# Nanobody Mutations Against Anura Gluconokinase

The target is gluconokinase from Anura, possibly one domain of it: MIVVVMGVSGSGKTLVGSLLANQMSCTFYDADDYHPLENKRKMSQGIPLNDQDRQPWLCKLHTLITREKTNGQHVVLACSALKKVYRTILATGKNPLIDNACGEEKEDHSSDILFVHLHGSVEIISKRLQERKGHFMPLSLIQSQFDTLEPPTEPEVYITVDIDQDISKILLEILKKIQNKDQSCCI
The starting binder is a nanobody, numbered sequentially along the chain: QVQLVESGGGLVQAGGSLRLSCAASGRTFSIYDMAWFRQAPGKEREFVAAVYVSGLTLYADSVKGRFTISRDNAKNTVFLQMNSLKPEDTAVYYCAAARVKGPDSEHGVETYWGQGTQVTVSS

Computed backbone of the complex, before any changes:
Amino acid sequence: MIVVVMGVSGSGKTLVGSLLANQMSCTFYDADDYHPLENKRKMSQGIPLNDQDRQPWLCKLHTLITREKTNGQHVVLACSALKKVYRTILATGKNPLIDNACGEEKEDHSSDILFVHLHGSVEIISKRLQERKGHFMPLSLIQSQFDTLEPPTEPEVYITVDIDQDISKILLEILKKIQNKDQSCCI
Amino acid sequence: QVQLVESGGGLVQAGGSLRLSCAASGRTFSIYDMAWFRQAPGKEREFVAAVYVSGLTLYADSVKGRFTISRDNAKNTVFLQMNSLKPEDTAVYYCAAARVKGPDSEHGVETYWGQGTQVTVSS
Repeated sequence: MIVVVMGVSGSGKTLVGSLLANQMSCTFYDADDYHPLENKRKMSQGIPLNDQDRQPWLCKLHTLITREKTNGQHVVLACSALKKVYRTILATGKNPLIDNACGEEKEDHSSDILFVHLHGSVEIISKRLQERKGHFMPLSLIQSQFDTLEPPTEPEVYITVDIDQDISKILLEILKKIQNKDQSCCI
Repeated sequence: QVQLVESGGGLVQAGGSLRLSCAASGRTFSIYDMAWFRQAPGKEREFVAAVYVSGLTLYADSVKGRFTISRDNAKNTVFLQMNSLKPEDTAVYYCAAARVKGPDSEHGVETYWGQGTQVTVSS
């Protein structure tokens, strides 16, 4: 079982993802830890990443989840994954807009992946981000993430979870979806 | 460059009201999101309220329903109307202005802070 915890910054991806991985007794990956050095340099200089910058990073994440799945492991990945094309690369190692493969261990995990969209209103996300230790976050920065977001849709396998509730309820909703999707695994 | 000057602080009894003002100078005020933060002695600076360029407002839960933020772009001024004040509202109140630099939202935030104005609420 591959679980990708997705959403805008401030939605709680790392917290939910790490707690979920602990309950599933599996490895947790934070996608931001896996940017190549050139992407890290651009981000430190305030230079935006484009989709060409993201493709090697998304392919590396695909390789990580493929390796865990091949070893018979569950895996939880925290990744914003805001665009459908990013989710397609994560799930399949293929980019439908660029006729290139992500390397030799590319596998189609579309039937074995669950996208967990942590959803919150601009108000809730803004409040969480403003409460981070004396930092004022302008709305246009927050809004740009919502403008980029392409919510998961069929045939993607997903659940959308409201973040304006207790963490224990969030985890229960996710675990119930996992149980319904993979009844043979959970025995 | 933006300079922010807070005024209107002072001593008030619990249940009373104050109106803080923040005057901005330097650049056009209307392109900045504006906020009030506060810092009590021995505590970290905390968010109070924001008024965005769009006019949308946001409040911390502790002040919602009691405080009202507003802006007057013609006067380059943001206000905080504070009603039903409590001793817990005692703090230095800071005005802040922020915007995203350039056309891409991920490339930096330009942030300015005022010097602060003291609000003391006695019981």
Everything said here about binding comes from a structure prediction model; none of it has been measured in a laboratory.

Candidate 1. The mutations are alanine 98 to leucine, arginine 99 to glutamine and serine 105 to alanine, all in CDR3. In the starting design, the first incumbent, Ala98 rests against the target's Phe136 and Pro138, Arg99 just reaches Pro138, and Ser105 hydrogen-bonds to the target's Ser144. With the three changes together, the modelled interface is plausibly much less stable, and the incumbent stays. The model settles on no reliable placement, so there are no new contacts to read. Leucine may simply be too bulky where alanine sat snugly.

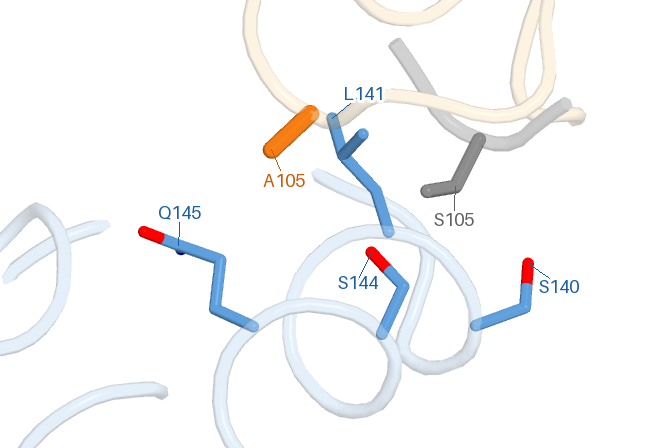
Serine 105 to alanine, laid onto the earlier design's pose, near the target's Ser140, Leu141, Ser144 and Gln145; the old side chain is gray, the new one orange and the target's residues blue. The close-ups each come from a single predicted structure, whose polar contacts are dashed; the description keeps to bonds found in a majority of the models.

Candidate 2. Here tyrosine 52 to phenylalanine and leucine 56 to aspartate, in CDR2, join threonine 111 to isoleucine, in CDR3. Tyr52 lies against the target's Leu139, Leu56 only grazes that same leucine, and Thr111 grazes Phe136. Here is what the trio is predicted to do to this binder: it lowers affinity sharply. The incumbent stays, and again no dependable pose emerges. One plausible reason is that aspartate brings a charge close to greasy Leu139.

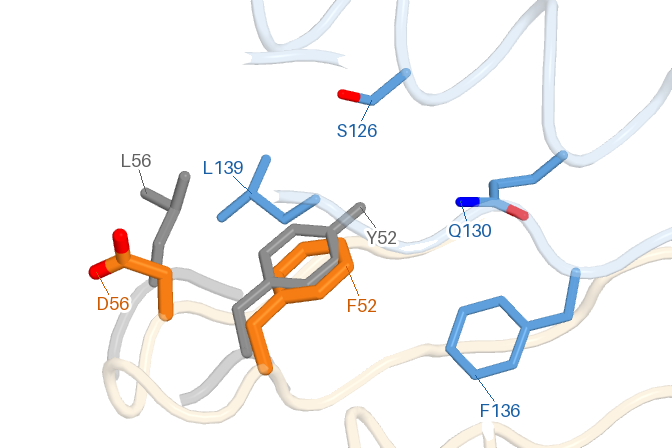
Tyrosine 52 to phenylalanine and leucine 56 to aspartate, near the target's Ser126, Gln130, Phe136 and Leu139.

Candidate 3. The mutations are tyrosine 52 to arginine, leucine 58 to lysine and alanine 97 to lysine. Tyr52 lies against the target's Leu139, Leu58 in CDR2 covers its Ser126 and Lys127, and Ala97 in CDR3 makes slight contact with Phe136. On the target, this set is a probable impairment, and a large one by prediction. The incumbent stays, with no trustworthy pose for the variant. Lysine 58 would probably meet like charge at the target's Lys127.

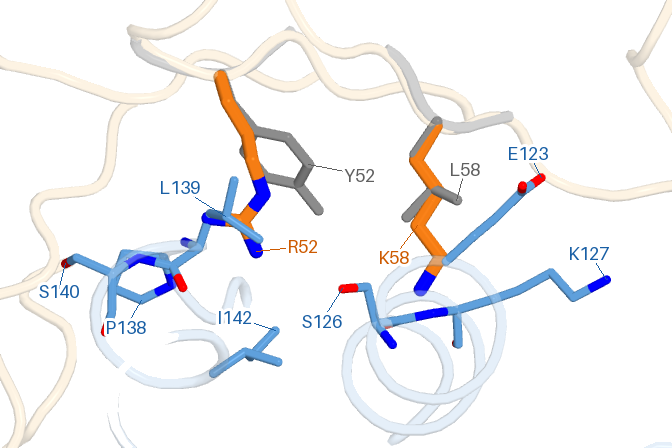
Tyrosine 52 to arginine and leucine 58 to lysine, laid onto the earlier design's pose, near the target's Glu123, Ser126, Lys127, Pro138, Leu139, Ser140 and Ile142.

Candidate 4. Tyrosine 52 to phenylalanine returns, now paired with glutamate 106 to proline in CDR3. Tyr52 touches the target's Leu139, while Glu106 has no steady partner. Binding to the target is what is examined for this pair, and the predicted result is a gain over the incumbent. Both mutations carry forward. Phe52 now lies against Phe136 as well as Leu139, Pro106 still touches nothing steadily, and Val100 loses its contact with Ser140. Shedding a polar hydroxyl probably suits these hydrophobic neighbors, though the pair cannot be credited separately.

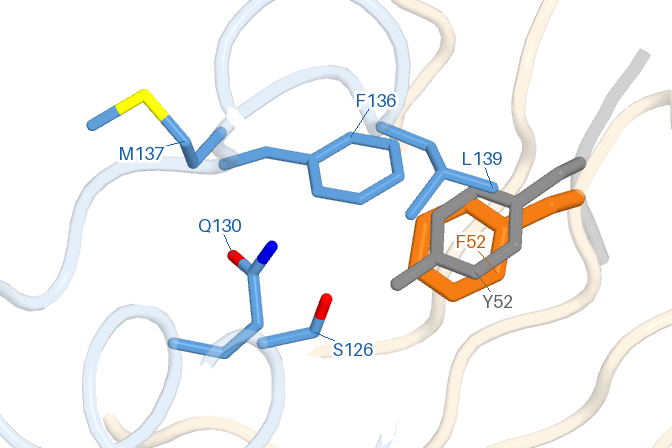
Tyrosine 52 to phenylalanine, near the target's Ser126, Gln130, Phe136, Met137 and Leu139.

Candidate 5. The mutations are aspartate 33 to asparagine, leucine 58 to isoleucine and proline 106 to glycine. Asp33, in CDR1, sits against the target's Phe136 and hydrogen-bonds to the backbone of Leu139; Leu58 covers Glu123, Ser126 and Lys127; Pro106 has no steady contact. Relative to the incumbent, the trio makes the nanobody a far poorer binder by prediction, so nothing carries forward. The model finds no reliable pose. Losing the negative charge at position 33 may weaken the hold on Leu139's backbone.

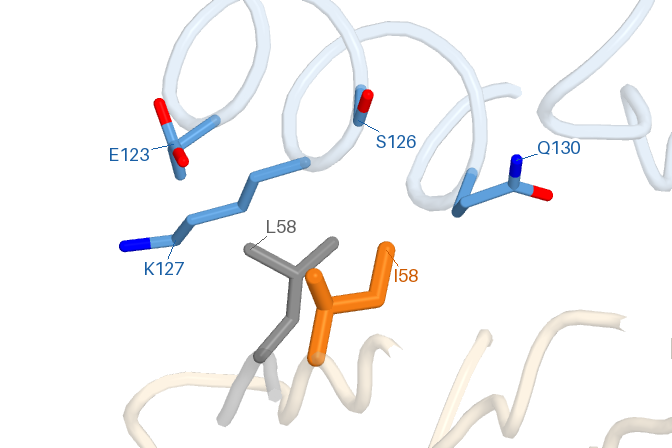
Leucine 58 to isoleucine, near the target's Glu123, Ser126, Lys127 and Gln130.

Candidate 6. Serine 54 to asparagine and threonine 57 to isoleucine, in CDR2, are combined with histidine 107 to glycine, in CDR3. Ser54 brushes the target's Leu139, Thr57 contacts nothing steadily, and His107 lies against Gly46, Ile47 and Pro48. This set is likely, relative to the incumbent, beneficial for predicted binding, and all three mutations carry forward. Asn54 now rests firmly on Leu139, Ile57 remains without a partner, and Gly107 keeps only a faint touch on Gly46 and Ile47. Asparagine's larger side chain may explain the fuller contact at Leu139; which mutation drives the gain is unknown.

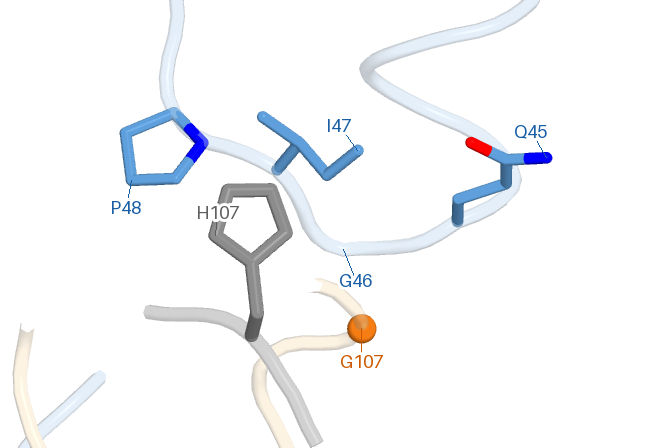
Histidine 107 to glycine, near the target's Gln45, Gly46, Ile47 and Pro48.

Candidate 7. The mutations are threonine 28 to serine in CDR1, with serine 105 to histidine and threonine 111 to glutamate in CDR3. In the incumbent, none of the three original residues has a steady target contact. The modelled interface is plausibly about as stable as before, and the incumbent stays. Ser28 and His105 still touch nothing steadily, but Glu111 hydrogen-bonds to the target's His135 and to the backbone of Phe136. The binder's Asp61 also no longer sits near the like-charged Glu131. The contacts do not explain why these apparent benefits bring no overall gain.

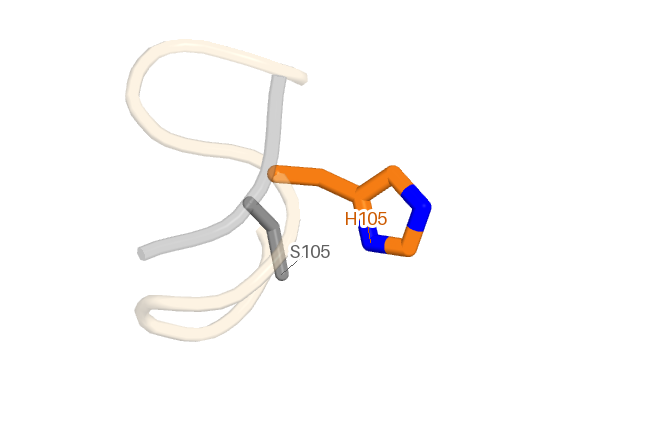
Serine 105 to histidine, with no target residue close enough to be drawn.

Candidate 8. Alanine 35 to proline, leucine 58 to isoleucine and valine 109 to proline are tried together. Ala35, in CDR1, touches the target's Phe136; Leu58 covers Glu123, Ser126 and Lys127; Val109, in CDR3, touches Pro138. Here is what the set is predicted to do to this binder: it lowers affinity. The incumbent stays. Both prolines keep the old contacts, but Ile58 loses Glu123, Ala96 loses Phe136 and Ala98 loses Pro138, while Asp61's backbone gains a hydrogen bond to Glu131. Proline's rigidity may have disturbed the neighboring alanines.

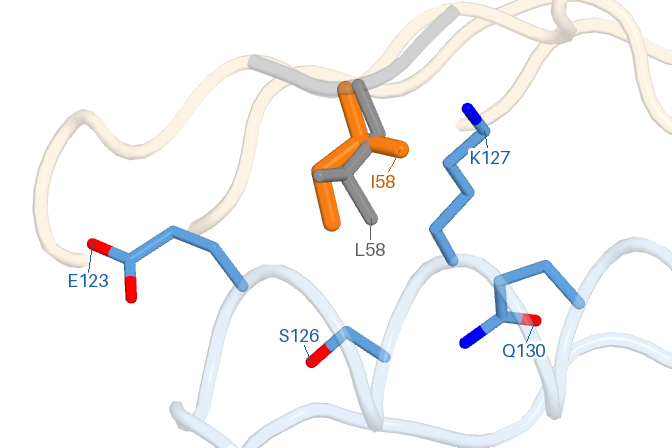
Leucine 58 to isoleucine, in the company of two proline mutations, near the target's Glu123, Ser126, Lys127 and Gln130.

Candidate 9. The mutations are methionine 34 to glutamine in CDR1, leucine 56 to glycine in CDR2 and valine 100 to asparagine in CDR3. Met34 makes light contact with the target's Phe136, Leu56 leans on Glu123, and Val100 nestles against Pro138, Ser140 and Leu141. On the target, the trio is a probable impairment by prediction, and the incumbent stays. Gln34 keeps its light contact, Gly56 reaches nothing, and Asn100 only skims its three former partners. Polar asparagine is probably a poorer match than valine for Pro138 and Leu141.

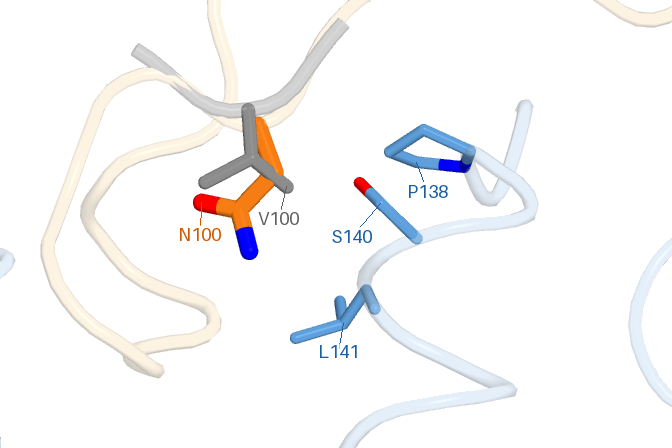
Valine 100 to asparagine, near the target's Pro138, Ser140 and Leu141.

Candidate 10. Asparagine 54 to tyrosine, leucine 58 to isoleucine and alanine 98 to glycine make up this set. Asn54 rests on the target's Leu139, Leu58 covers Glu123, Ser126 and Lys127, and Ala98 sits against Phe136 and Pro138. Binding is examined for the combined variant, and the predicted result is a loss relative to the incumbent, which stays. Tyr54 has no steady contact, Ile58 misses Glu123, and Gly98 only skims its old partners. Glycine, lacking a side chain, probably leaves too little surface at position 98.

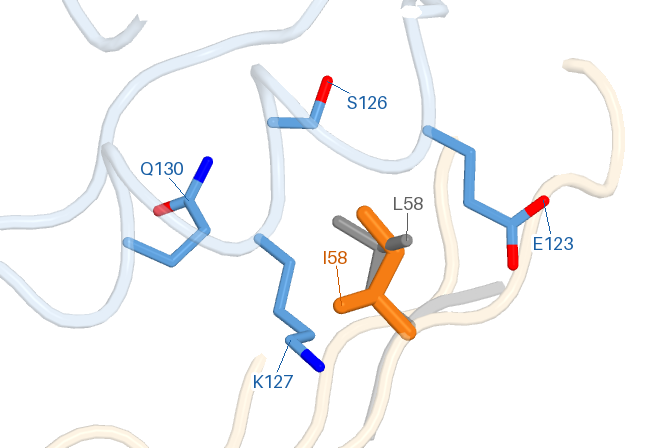
Leucine 58 to isoleucine, alongside changes at positions 54 and 98, near the target's Glu123, Ser126, Lys127 and Gln130.

Candidate 11. Threonine 28 to serine and threonine 111 to glutamate reappear, this time without a change at position 105. Neither threonine has a steady target contact in the incumbent. Relative to it, the pair makes the nanobody a roughly equivalent binder by prediction, and the incumbent stays. Glu111 again hydrogen-bonds to the target's His135 and to the backbone of Phe136, while Ser28 touches nothing steadily. Since candidate 7 fares about the same, histidine at position 105 appears to matter little in this setting.

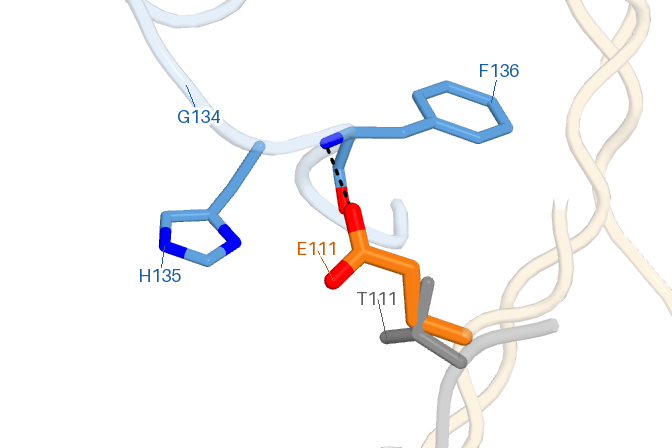
Threonine 111 to glutamate, near the target's Gly134, His135 and Phe136.

Candidate 12. Threonine 111 to glutamate now comes with isoleucine 31 to threonine, in CDR1, and aspartate 104 to serine, in CDR3. None of the three original residues has a steady target contact. The set is likely, relative to the incumbent, beneficial for predicted binding, and all three mutations carry forward. Glu111 forms the same hydrogen bonds to His135 and to Phe136's backbone, while Thr31 and Ser104 still touch nothing steadily. Glu111 brought no clear gain in candidates 7 and 11, so it should not take the credit alone, and the contacts do not show what the other two add.

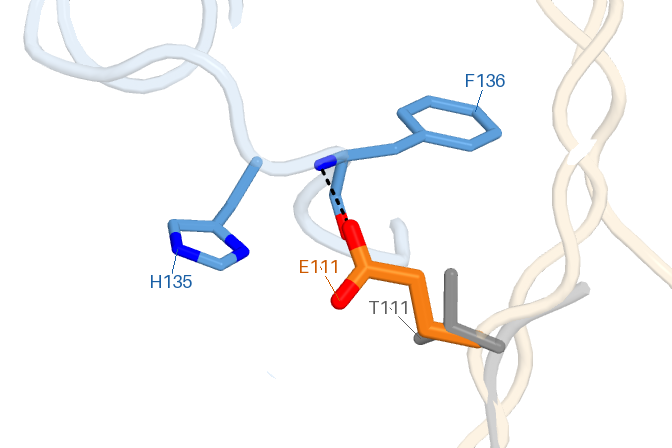
Threonine 111 to glutamate, in the company of changes at positions 31 and 104, near the target's His135 and Phe136.

Candidate 13. The mutations are aspartate 33 to glutamate, phenylalanine 52 to leucine and proline 106 to threonine. Asp33 touches the target's Phe136 and hydrogen-bonds to Leu139's backbone, Phe52 covers Phe136 and Leu139, and Pro106 grazes Ile47 and Pro48. The modelled interface is plausibly far less stable, and the incumbent stays. Glu33 keeps the hydrogen bond and spreads over Phe136, Pro138 and Leu139; Leu52 keeps its partners; Thr106 loses its own. Glu44 gains Lys133 and Asn54 firms up on Leu139, but Phe37 loses Gly134, Leu58 loses Glu123 and Ala96 loses Phe136. Glutamate's extra length may upset the surrounding fit.

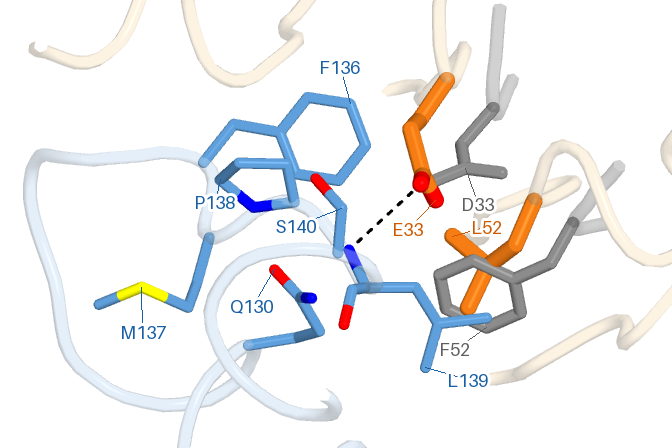
Aspartate 33 to glutamate and phenylalanine 52 to leucine, near the target's Gln130, Phe136, Met137, Pro138, Leu139 and Ser140.

Candidate 14. Alanine 35 to tryptophan is paired with arginine 99 to asparagine. Ala35 touches the target's Phe136, and Arg99 just reaches Pro138. Here is what the pair is predicted to do to this binder: it lowers affinity sharply. The incumbent stays. Trp35 hydrogen-bonds to Gln130 and covers Phe136 and Met137, and Asn99 skims Pro138 and Ser140. Asn54, Leu56 and Glu111 gain contacts with Leu139, Glu123 and Phe136 respectively. Yet Asp33 loses Phe136, Phe37 loses Gly134, and Arg45 loses a hydrogen bond to Gly134's backbone. Tryptophan's bulk probably pushes the neighboring residues out of place.

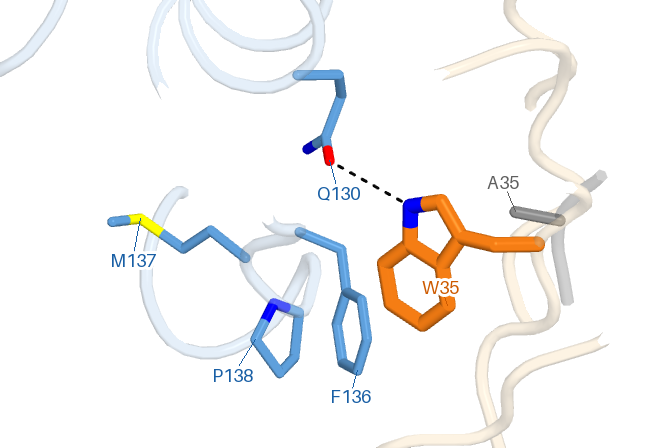
Alanine 35 to tryptophan, near the target's Gln130, Phe136, Met137 and Pro138.

Candidate 15. The mutations are aspartate 33 to tyrosine and arginine 99 to isoleucine. Asp33 again touches the target's Phe136 and hydrogen-bonds to Leu139's backbone, while Arg99 just reaches Pro138. On the target, the pair is a probable impairment, predicted to be large, and the incumbent stays. No reliable pose is available. Tyrosine is bulkier than aspartate and lacks its charge, so it is probably a poor replacement.

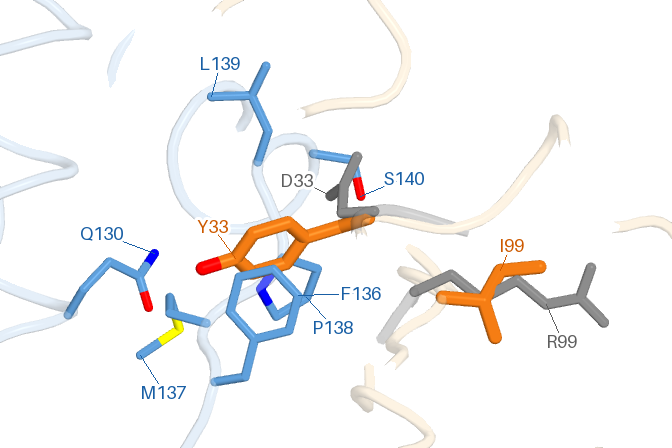
Aspartate 33 to tyrosine and arginine 99 to isoleucine, laid onto the earlier design's pose, near the target's Gln130, Phe136, Met137, Pro138, Leu139 and Ser140.

Candidate 16. Asparagine 54 to glycine, alanine 96 to methionine and glycine 107 to lysine are combined. In the incumbent, Asn54 grazes the target's Leu139, Ala96 rests on Phe136, and Gly107 grazes Gly46, Ile47 and Pro48. Binding is examined for the combined variant, and the predicted result is a large loss relative to the incumbent, which stays. Gly54 touches nothing, Met96 still rests on Phe136, and Lys107 skims Ser44 and Gln45 instead. Phe37 loses Gly134 and His135, and Arg45 loses its hydrogen bond to Gly134's backbone. Methionine's greater size may be what disturbs these neighbors.

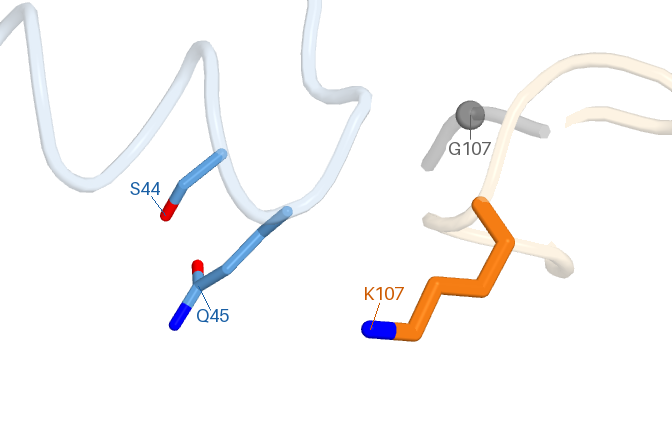
Glycine 107 to lysine, with the old binder laid onto the new pose, near the target's Ser44 and Gln45.

The overall best is candidate 12, predicted to bind far better than the starting design, with moderate confidence in its interface: QVQLVESGGGLVQAGGSLRLSCAASGRTFSTYDMAWFRQAPGKEREFVAAVFVNGLILYADSVKGRFTISRDNAKNTVFLQMNSLKPEDTAVYYCAAARVKGPSSPGGVEEYWGQGTQVTVSS

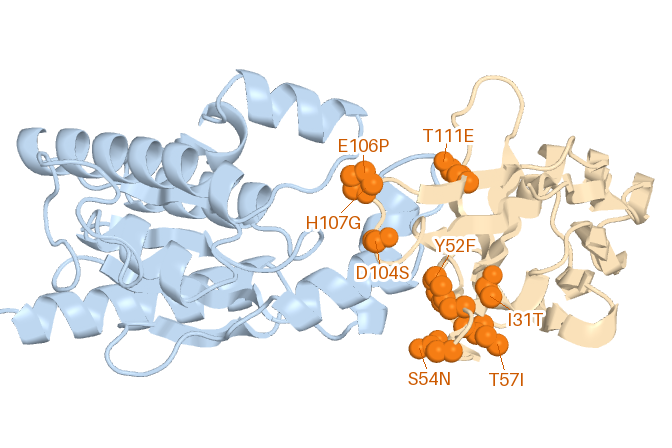
The whole final complex, with the target pale blue, the binder pale orange and the side chains that differ from the start shown as orange spheres.

What this target wants, as far as the predictions go, is a mostly hydrophobic surface around Phe136, Pro138 and Leu139, held in place by a few polar contacts. They favor phenylalanine at position 52 and small alanines at 35, 96 and 98. At 98, sets containing either leucine or glycine do worse, which hints at a close fit. Valine at 100 suits Pro138 and Leu141 better than asparagine appears to. Leucine is favored at 58, where every set with isoleucine or lysine loses ground, and a hydrophobic residue looks sensible at 56.

Among the polar positions, aspartate 33 stands out: asparagine, glutamate and tyrosine all appear in sets that fall far behind. Asp61 forms a salt bridge with the target's Lys127, and Arg45 hydrogen-bonds to Gly134's backbone; neither was mutated, so keeping them is the cautious choice. Glutamate 111 adds hydrogen bonds, but its benefit seems to depend on its company. Asparagine 54, proline 106 and glycine 107 all arrived in improving sets, and their tested replacements appear only in losing ones.

The predictions advise against positive charge facing Lys127, bulky side chains in the alanine positions, and polar or missing side chains where hydrophobic ones meet the target. Most mutations were tested in groups, so these lessons are leads to be tested one at a time.